# Designing a minibinder against a DUF3791 domain-containing protein

The target is a DUF3791 domain-containing protein from the FCB group.

Target sequence: MLDFLLWNKIARIIAQLADTLHISTDRALQIFYDSDVCRMLHDKDLGLHLMSDTYIVNDLIAELRNKQ

Starting binder: SPPADPAERALFVRQLRSLARSPRGRRVLARIADGPGPGALRRAEDELVDVYVARARERGGSPRNSALMMRVLLRQPRFDLPEFLRTLREILA

Backbone model:
């Protein structure tokens, strides 16, 4: 049940990332699954999964910007 | 690794059974089930996604969201390739 909600949330986050950065969903998938944000989102103790989709997308963009 | 949530597993199995109802879907699932190890699934992923999207379109679903849902499901940390292959073989039997 909880994992199903997380799966849907991740799909929405990847779609929003793609839209925000004007990149393909394939590229957004790669960025998400290579990120520390992805790892943290799957760690139940961190509570990141309770934050809004936009918050998490902004985290992803900030991480990407810092890794350049 | 911890077992998958039974409700989520049941939903996933229903999606695979739905795919197996079409001849194209059945062929893709068979290729994955008969292939050697994890490489077979990775090589077949694009076609699996295409079949899933085509099925979702028949039911009024969004192509982009359907594609992302399938790709995300295959990448989840609790994804268990041996269990997945066993499930495919049961469906195709």
């Amino acid at each position: 049940m909880l994992d199903f909600l997380l799966w849907n949330k991740i799909a929405r986050i990847i779609a929003q990332l793609a839209d925000t950065l004007h990149i393909s969903t394939d590229r957004a998938l790669q960025i998400f699954y290579d990120s520390d944000v992805c790892r943290m989102l799957h760690d139940k103790d961190l509570g990141l999964h309770l934050m809004s989709d936009t918050y998490i997308v902004n985290d992803l963009i900030a991480e990407l910007r810092n890794k350049q | 690794s911890p077992p998958a949530d039974p409700a989520e597993r049941a939903l996933f199995v229903r999606q695979l059974r739905s795919l197996a109802r079409s001849p194209r879907g059945r062929r893709v699932l068979a290729r994955i089930a008969d292939g050697p190890g994890p490489g077979a699934l990775r090589r077949a992923e694009d076609e699996l996604v295409d079949v899933y999207v085509a099925r979702a379109r028949e039911r009024g679903g969004s192509p982009r969201n359907s594609a992302l849902m399938m790709r995300v499901l295959l990448r989840q940390p609790r994804f268990d390739l041996p269990e997945f292959l066993r499930t495919l073989r049961e469906i195709l039997a």

Every structure and effect described here is computed, with outcomes judged from a modelled interface and never measured.

## Helices 1 and 4

What happens with E8→A, in the binder's first helix? Predicted affinity is lower. The glutamate lies against the target's D3 and F4 and hydrogen-bonds to the F4 backbone, while the alanine version has no reliable placement on the target. Removing a negative charge near D3 might seem helpful, but the hydrogen bond and longer side chain probably matter more. The starting binder remains the working design.

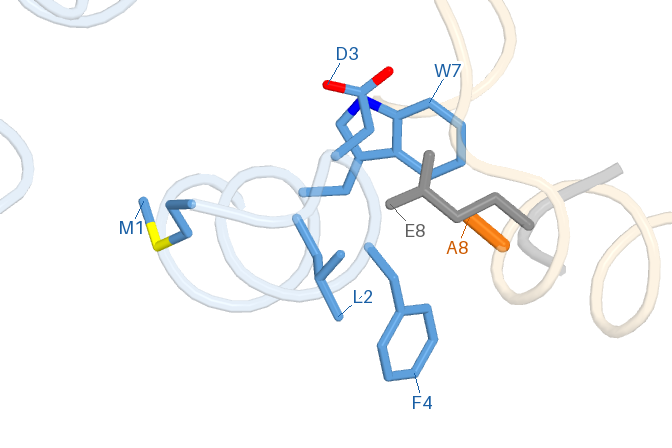
E8→A beside target residues L2, D3 and F4, with the old side chain gray, the new one orange and the target's residues blue. Throughout, dashed lines are the polar contacts of just the one model drawn; the text counts only contacts that most of the models share.

How about R64→S together with L73→W, both in helix 4? The pair sends predicted affinity far lower and is dropped. Binder R64 forms a salt bridge with the target's D19, hydrogen-bonds to the A15 backbone and touches T25, while binder L73 rests against the target's W7. The edited binder cannot be placed with confidence. Serine is too short and uncharged to replace the bridge, and tryptophan may crowd W7, so either could be responsible.

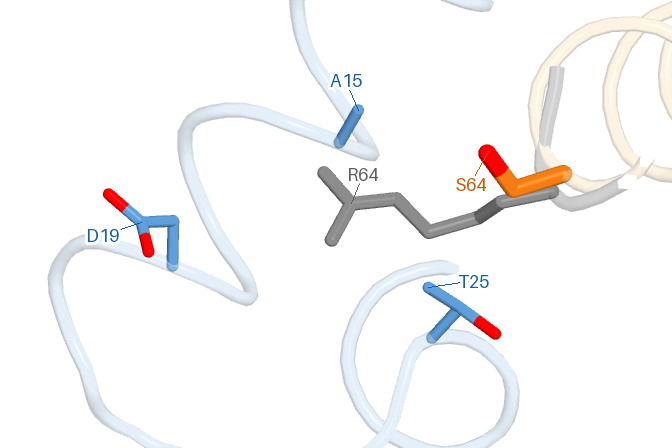
R64→S with target residues A15, D19 and T25.

What does one extra carbon do, in V72→I on the same helix? Predicted affinity is much higher. Valine sits against the target's W7, I10 and A11, and isoleucine keeps these while reaching I14, which suggests that it fills a hydrophobic patch more completely. A few contacts lapse elsewhere, including binder R75 with the target's Y33, but binder L11 and Q15 now meet the target's W7. I72 joins the working design.

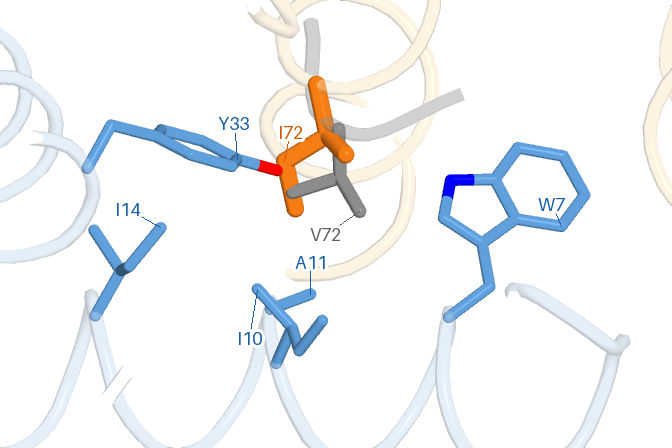
V72→I among target residues W7, I10, A11 and I14.

Can helix 4 take a charge, with M69→K? It can, and predicted affinity is higher. Methionine touches the target's F4, W7 and N8, and its backbone hydrogen-bonds to W7. Lysine gives up F4, keeps both interactions with W7 and adds a hydrogen bond to N8. A long hydrocarbon stem with a polar tip seems well matched to an aromatic ring beside an amide. K69 is carried forward.

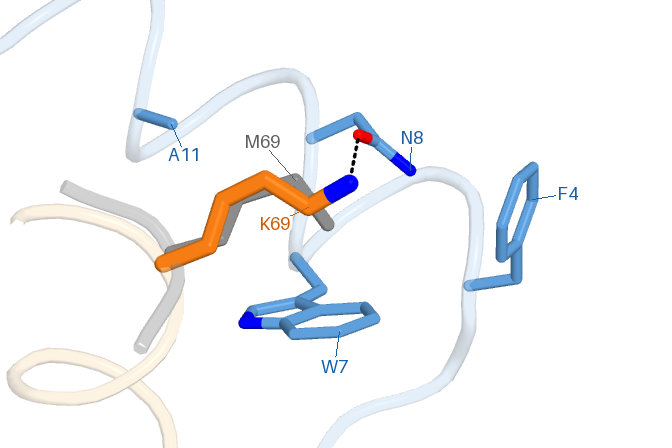
M69→K with target residues F4, W7, N8 and A11.

What if R64→Q is paired with L73→G? Predicted affinity ends up much lower, so neither stays. Binder R64 bridges to the target's D19, and binder L73 by now only grazes the target's L2 and W7. No trustworthy complex emerges after the edits. Glutamine cannot form a salt bridge and glycine tends to weaken a helix, but this design cannot separate the two costs.

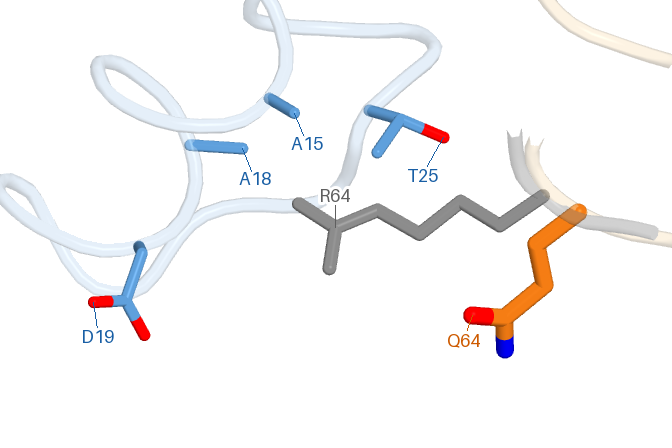
R64→Q near target residues A15, D19 and T25.

How does helix 4 respond to L68→F? The edit lowers predicted affinity sharply and is discarded. Leucine nestles among the target's I14, A15, T25 and L29, whereas with phenylalanine the binder finds no dependable position. Both side chains are hydrophobic, so the likely difficulty is shape: a broad, rigid ring may not fit where a branched chain does.

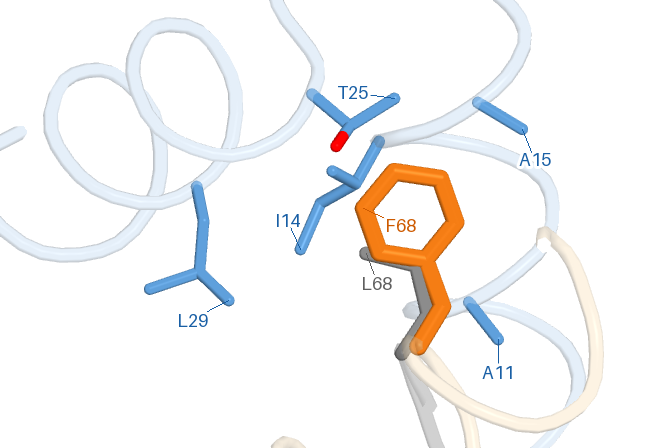
L68→F among target residues I14, A15, T25 and L29.

## Helices 5 and 4

What comes of L85→R, in helix 5? Predicted affinity is about the same. Neither side chain makes lasting contact with the target, which probably explains the indifference to so large a chemical change. Binder E8 and L11 pick up contacts with the target's L2, to no evident benefit. The working design keeps its leucine.

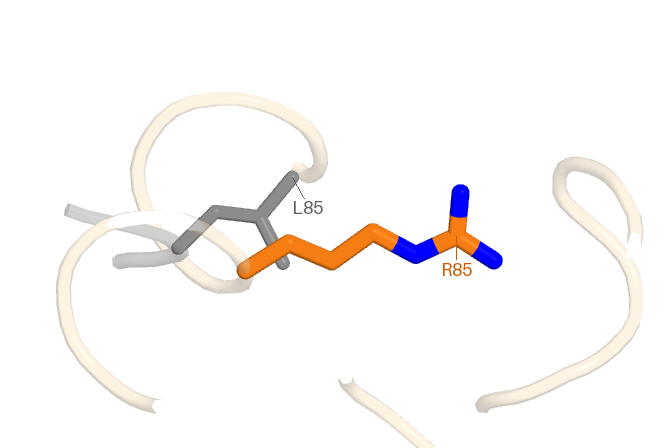
L85→R, with no target residue close enough to be drawn.

Back in helix 4, what do R64→K and R71→M do together? They give lower predicted affinity and are set aside. Lysine keeps the salt bridge to the target's D19 and the contact with T25, but loses arginine's hydrogen bond and packing at A15. Methionine touches the target's L29 just as R71 does, while binder L68 loses that residue. Arginine's broader head may offer more than charge at position 64, though the second edit prevents a firm conclusion.

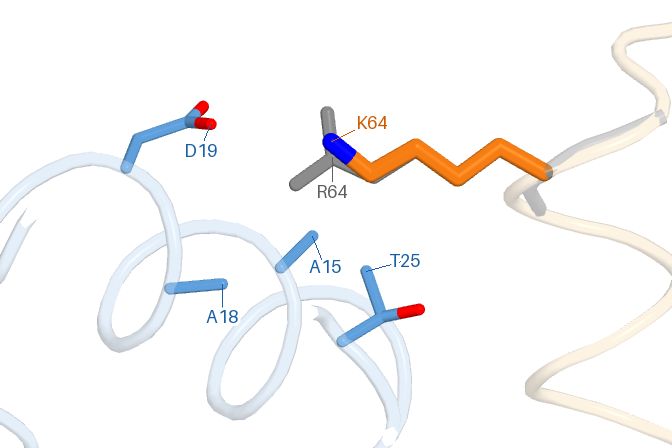
R64→K with target residues A15, D19 and T25.

Does the sign of the charge matter, as in K69→E? With glutamate, predicted affinity is far lower. Lysine lies along the target's W7 and hydrogen-bonds to N8, and its replacement leaves the binder's placement uncertain. Since neutral methionine is workable here, a plausible reading is that a negative charge, on a shorter stem, sits poorly beside the tryptophan ring. K69 stays.

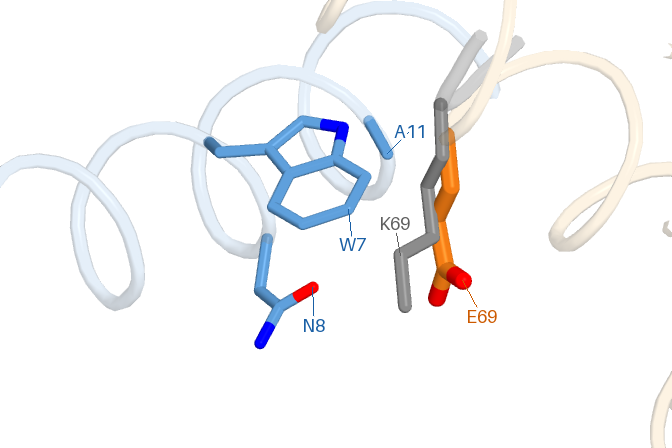
K69→E beside target residues W7, N8 and A11.

What about L73→Q on its own? The result is a much lower predicted affinity, and leucine is retained. Leucine only brushes the target's L2 and W7, while glutamine rests against W7, and binder E8 gains a hydrogen bond to the target's D3 backbone. These contacts do not explain the loss. Perhaps leucine supports the binder's own hydrophobic packing, a role that neither glutamine, glycine nor an oversized tryptophan would fill well.

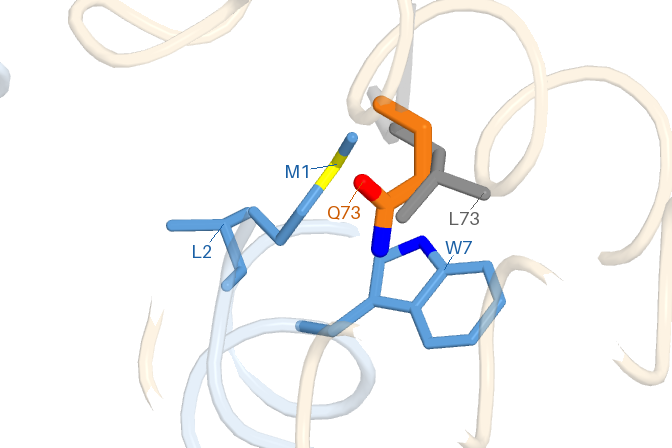
L73→Q near target residues M1, L2 and W7.

## Helix 4 and the loop that follows it

What follows from L68→W in the helix plus Q76→L in the loop? Predicted affinity is far lower, and both are left behind. Before the edits, binder L68 sits among the target's I14, A15, T25 and L29, and binder Q76 touches the target's L2. Afterwards there is no credible arrangement to inspect. The phenylalanine result makes the still larger tryptophan a natural suspect, but the loop edit may contribute.

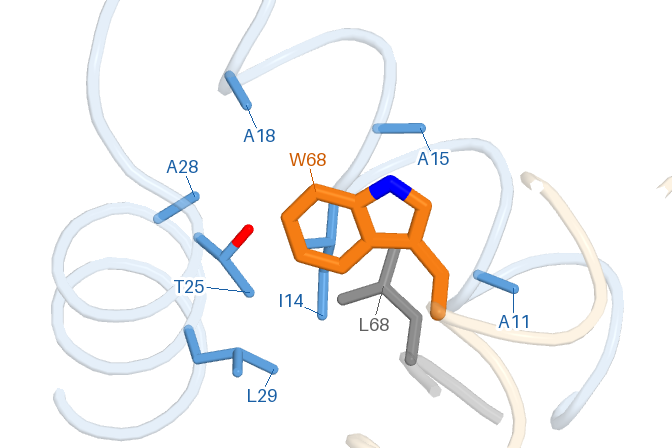
L68→W among target residues I14, A15, T25 and L29.

How much does P77→N, in the same loop, change things? Predicted affinity is essentially unchanged. Proline touches the target's Y33 and H42, and asparagine holds on to neither. Binder Q76 takes up the contact with Y33, which may compensate, although binder L68 loses the target's L29. With nothing gained, proline stays.

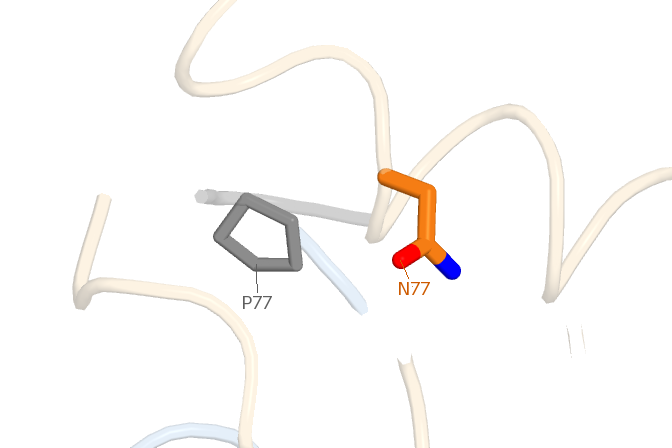
P77→N, with the old binder laid onto the new pose and no target residue close enough to be drawn.

And N65→D in helix 4, combined with Q76→N? This time predicted affinity is higher, and both enter the working design. Binder N65 skims the target's A11, whereas D65 has no lasting partner there. N76 touches the target's L2, as glutamine does. The gains appear elsewhere: binder D5 meets the target's M1, E8 hydrogen-bonds to the L2 backbone, and L11 reaches L2. The target's N-terminus may be better held, but similar contacts arise with L85→R without benefit, so the explanation is tentative and neither edit can take sole credit.

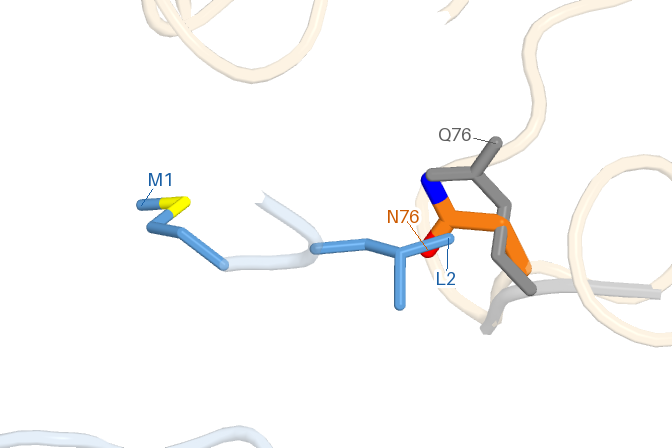
Q76→N beside target residues M1 and L2.

What is the effect of N76→D with R78→Y, both in the loop? Predicted affinity comes out lower, and the pair is not kept. Asparagine touches the target's L2, while aspartate instead hydrogen-bonds to Y33 and H42. Position 78 trades a glancing contact with the target's M1 for packing against R39 and H42. The binder shifts and makes new contacts with the target's M1 and F4, but D5 loses M1 and E8 loses L2. The new interactions apparently do not repay what the shift costs.

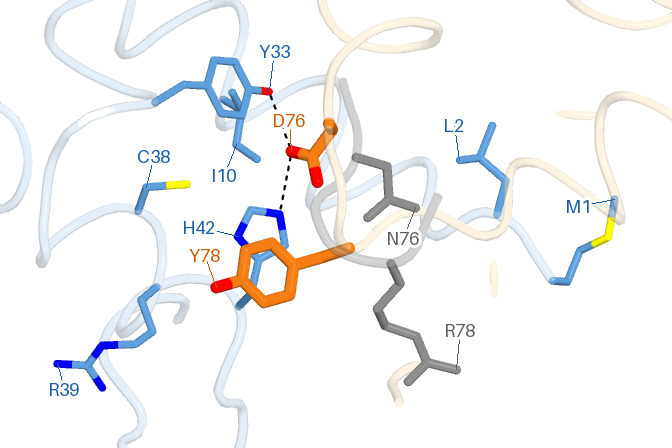
N76→D and R78→Y with target residues M1, L2, Y33, R39 and H42.

## The surface around the target's N-terminus

What does a ring bring to helix 1, with L11→F? It brings lower predicted affinity, so leucine remains. Both side chains touch the target's L2, D3, F4 and W7, but contacts rearrange along helix 4. Alongside a few gains, binder L68 loses the target's T25, R71 loses L29, and I72 loses L2. The extra bulk may disturb how that helix sits, even though the edited residue keeps its partners.

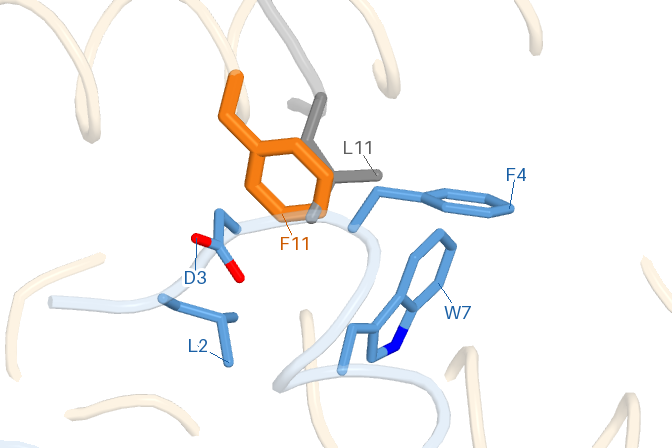
L11→F against target residues L2, D3, F4 and W7.

How does Y52→F, in helix 3, fare alongside N76→D? Predicted affinity is much lower, and neither edit survives. Tyrosine touches the target's W7, a contact that phenylalanine, lacking the hydroxyl, does not maintain. D76 stays near the target's L2 and again hydrogen-bonds to Y33 and H42, while binder D5 and E8 again lose their hold on M1 and L2. That recurring pattern suggests aspartate favors a less useful arrangement, though it is never tested alone and the missing hydroxyl may also matter.

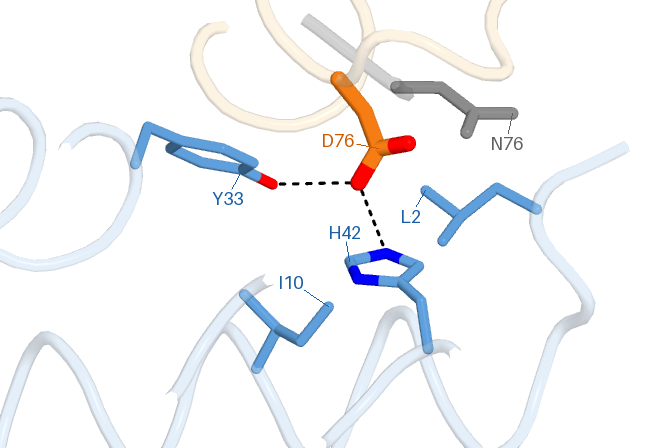
N76→D with target residues L2, I10, Y33 and H42.

## Positions 68 and 77

What does L68→F do now that D65 and N76 are in place? Once again predicted affinity is far lower. Leucine still fits among the target's I14, A15, T25 and L29, and phenylalanine still leaves the complex without a convincing geometry. The repeat supports the idea that this site restricts side-chain shape, and L68 stays.

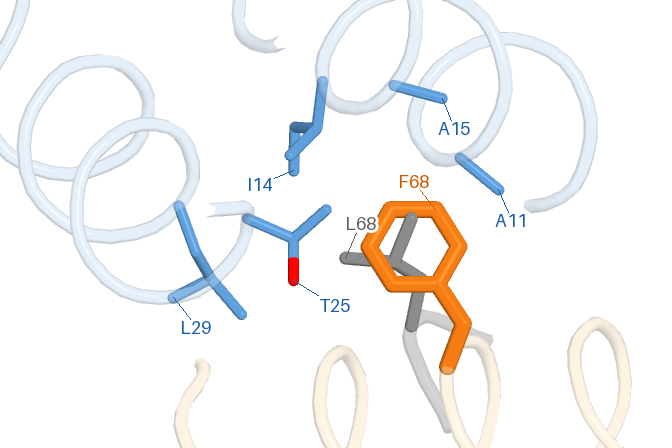
L68→F with target residues A11, I14, A15, T25 and L29.

What about P77→H in the loop? Histidine gives lower predicted affinity and is not adopted. Proline touches the target's H42, while histidine finds no stable partner. Despite some new contacts elsewhere, binder E8 and L11 lose the target's L2, and binder L68 loses L29. Asparagine also gives up H42 yet is tolerated, so that loss alone is an unlikely cause. The bulkier ring may unsettle the loop.

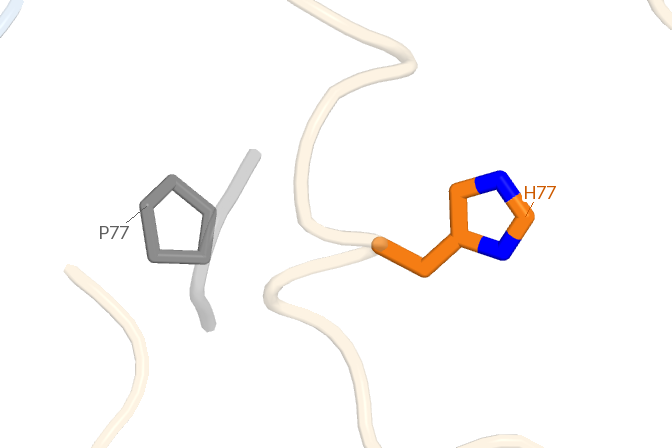
P77→H, with the old binder laid onto the new pose and no target residue close enough to be drawn.

## What this target wants from a binder

The best design overall carries N65→D, M69→K, V72→I and Q76→N. Its predicted affinity is much higher than the starting binder's, and its interface is modelled with confidence.

Final binder: SPPADPAERALFVRQLRSLARSPRGRRVLARIADGPGPGALRRAEDELVDVYVARARERGGSPRDSALKMRILLRNPRFDLPEFLRTLREILA

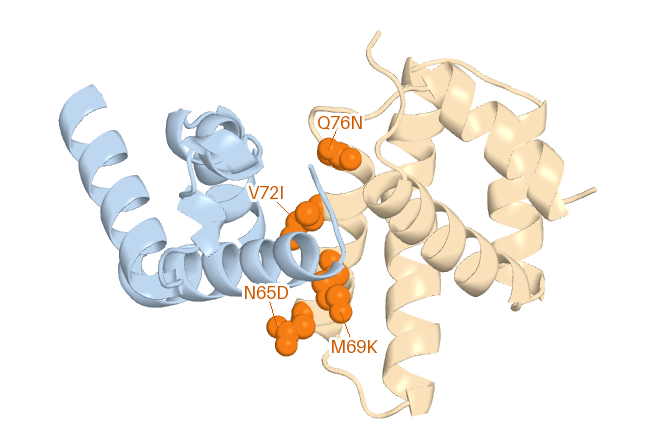
The whole final complex, with the target pale blue, the binder pale orange and the side chains that differ from the start as orange spheres.

The predictions favor an interface centered on helix 4, with closely fitted aliphatic side chains. Isoleucine at 72 covers the target's W7, I10, A11 and I14, and leucine at 68 fits among I14, A15, T25 and L29. Long, positive side chains flank them: lysine at 69 lies along the target's W7 and hydrogen-bonds to N8, and arginine at 64 pairs with D19, although its replacements are tested only alongside other edits.

Around the target's N-terminus and W7, the predictions favor keeping the binder's glutamate at 8, leucine at 11 and, less certainly, tyrosine at 52. D65 and N76 are supported as a pair, and position 77 accepts proline or asparagine.

The predictions disfavor aromatic rings at 68 and 11, glutamate at 69, alanine at 8, histidine at 77 and replacing leucine at 73, despite its slight contact with the target. Aspartate at 76 also warrants caution, since both designs containing it have lower predicted affinity despite its new hydrogen bonds.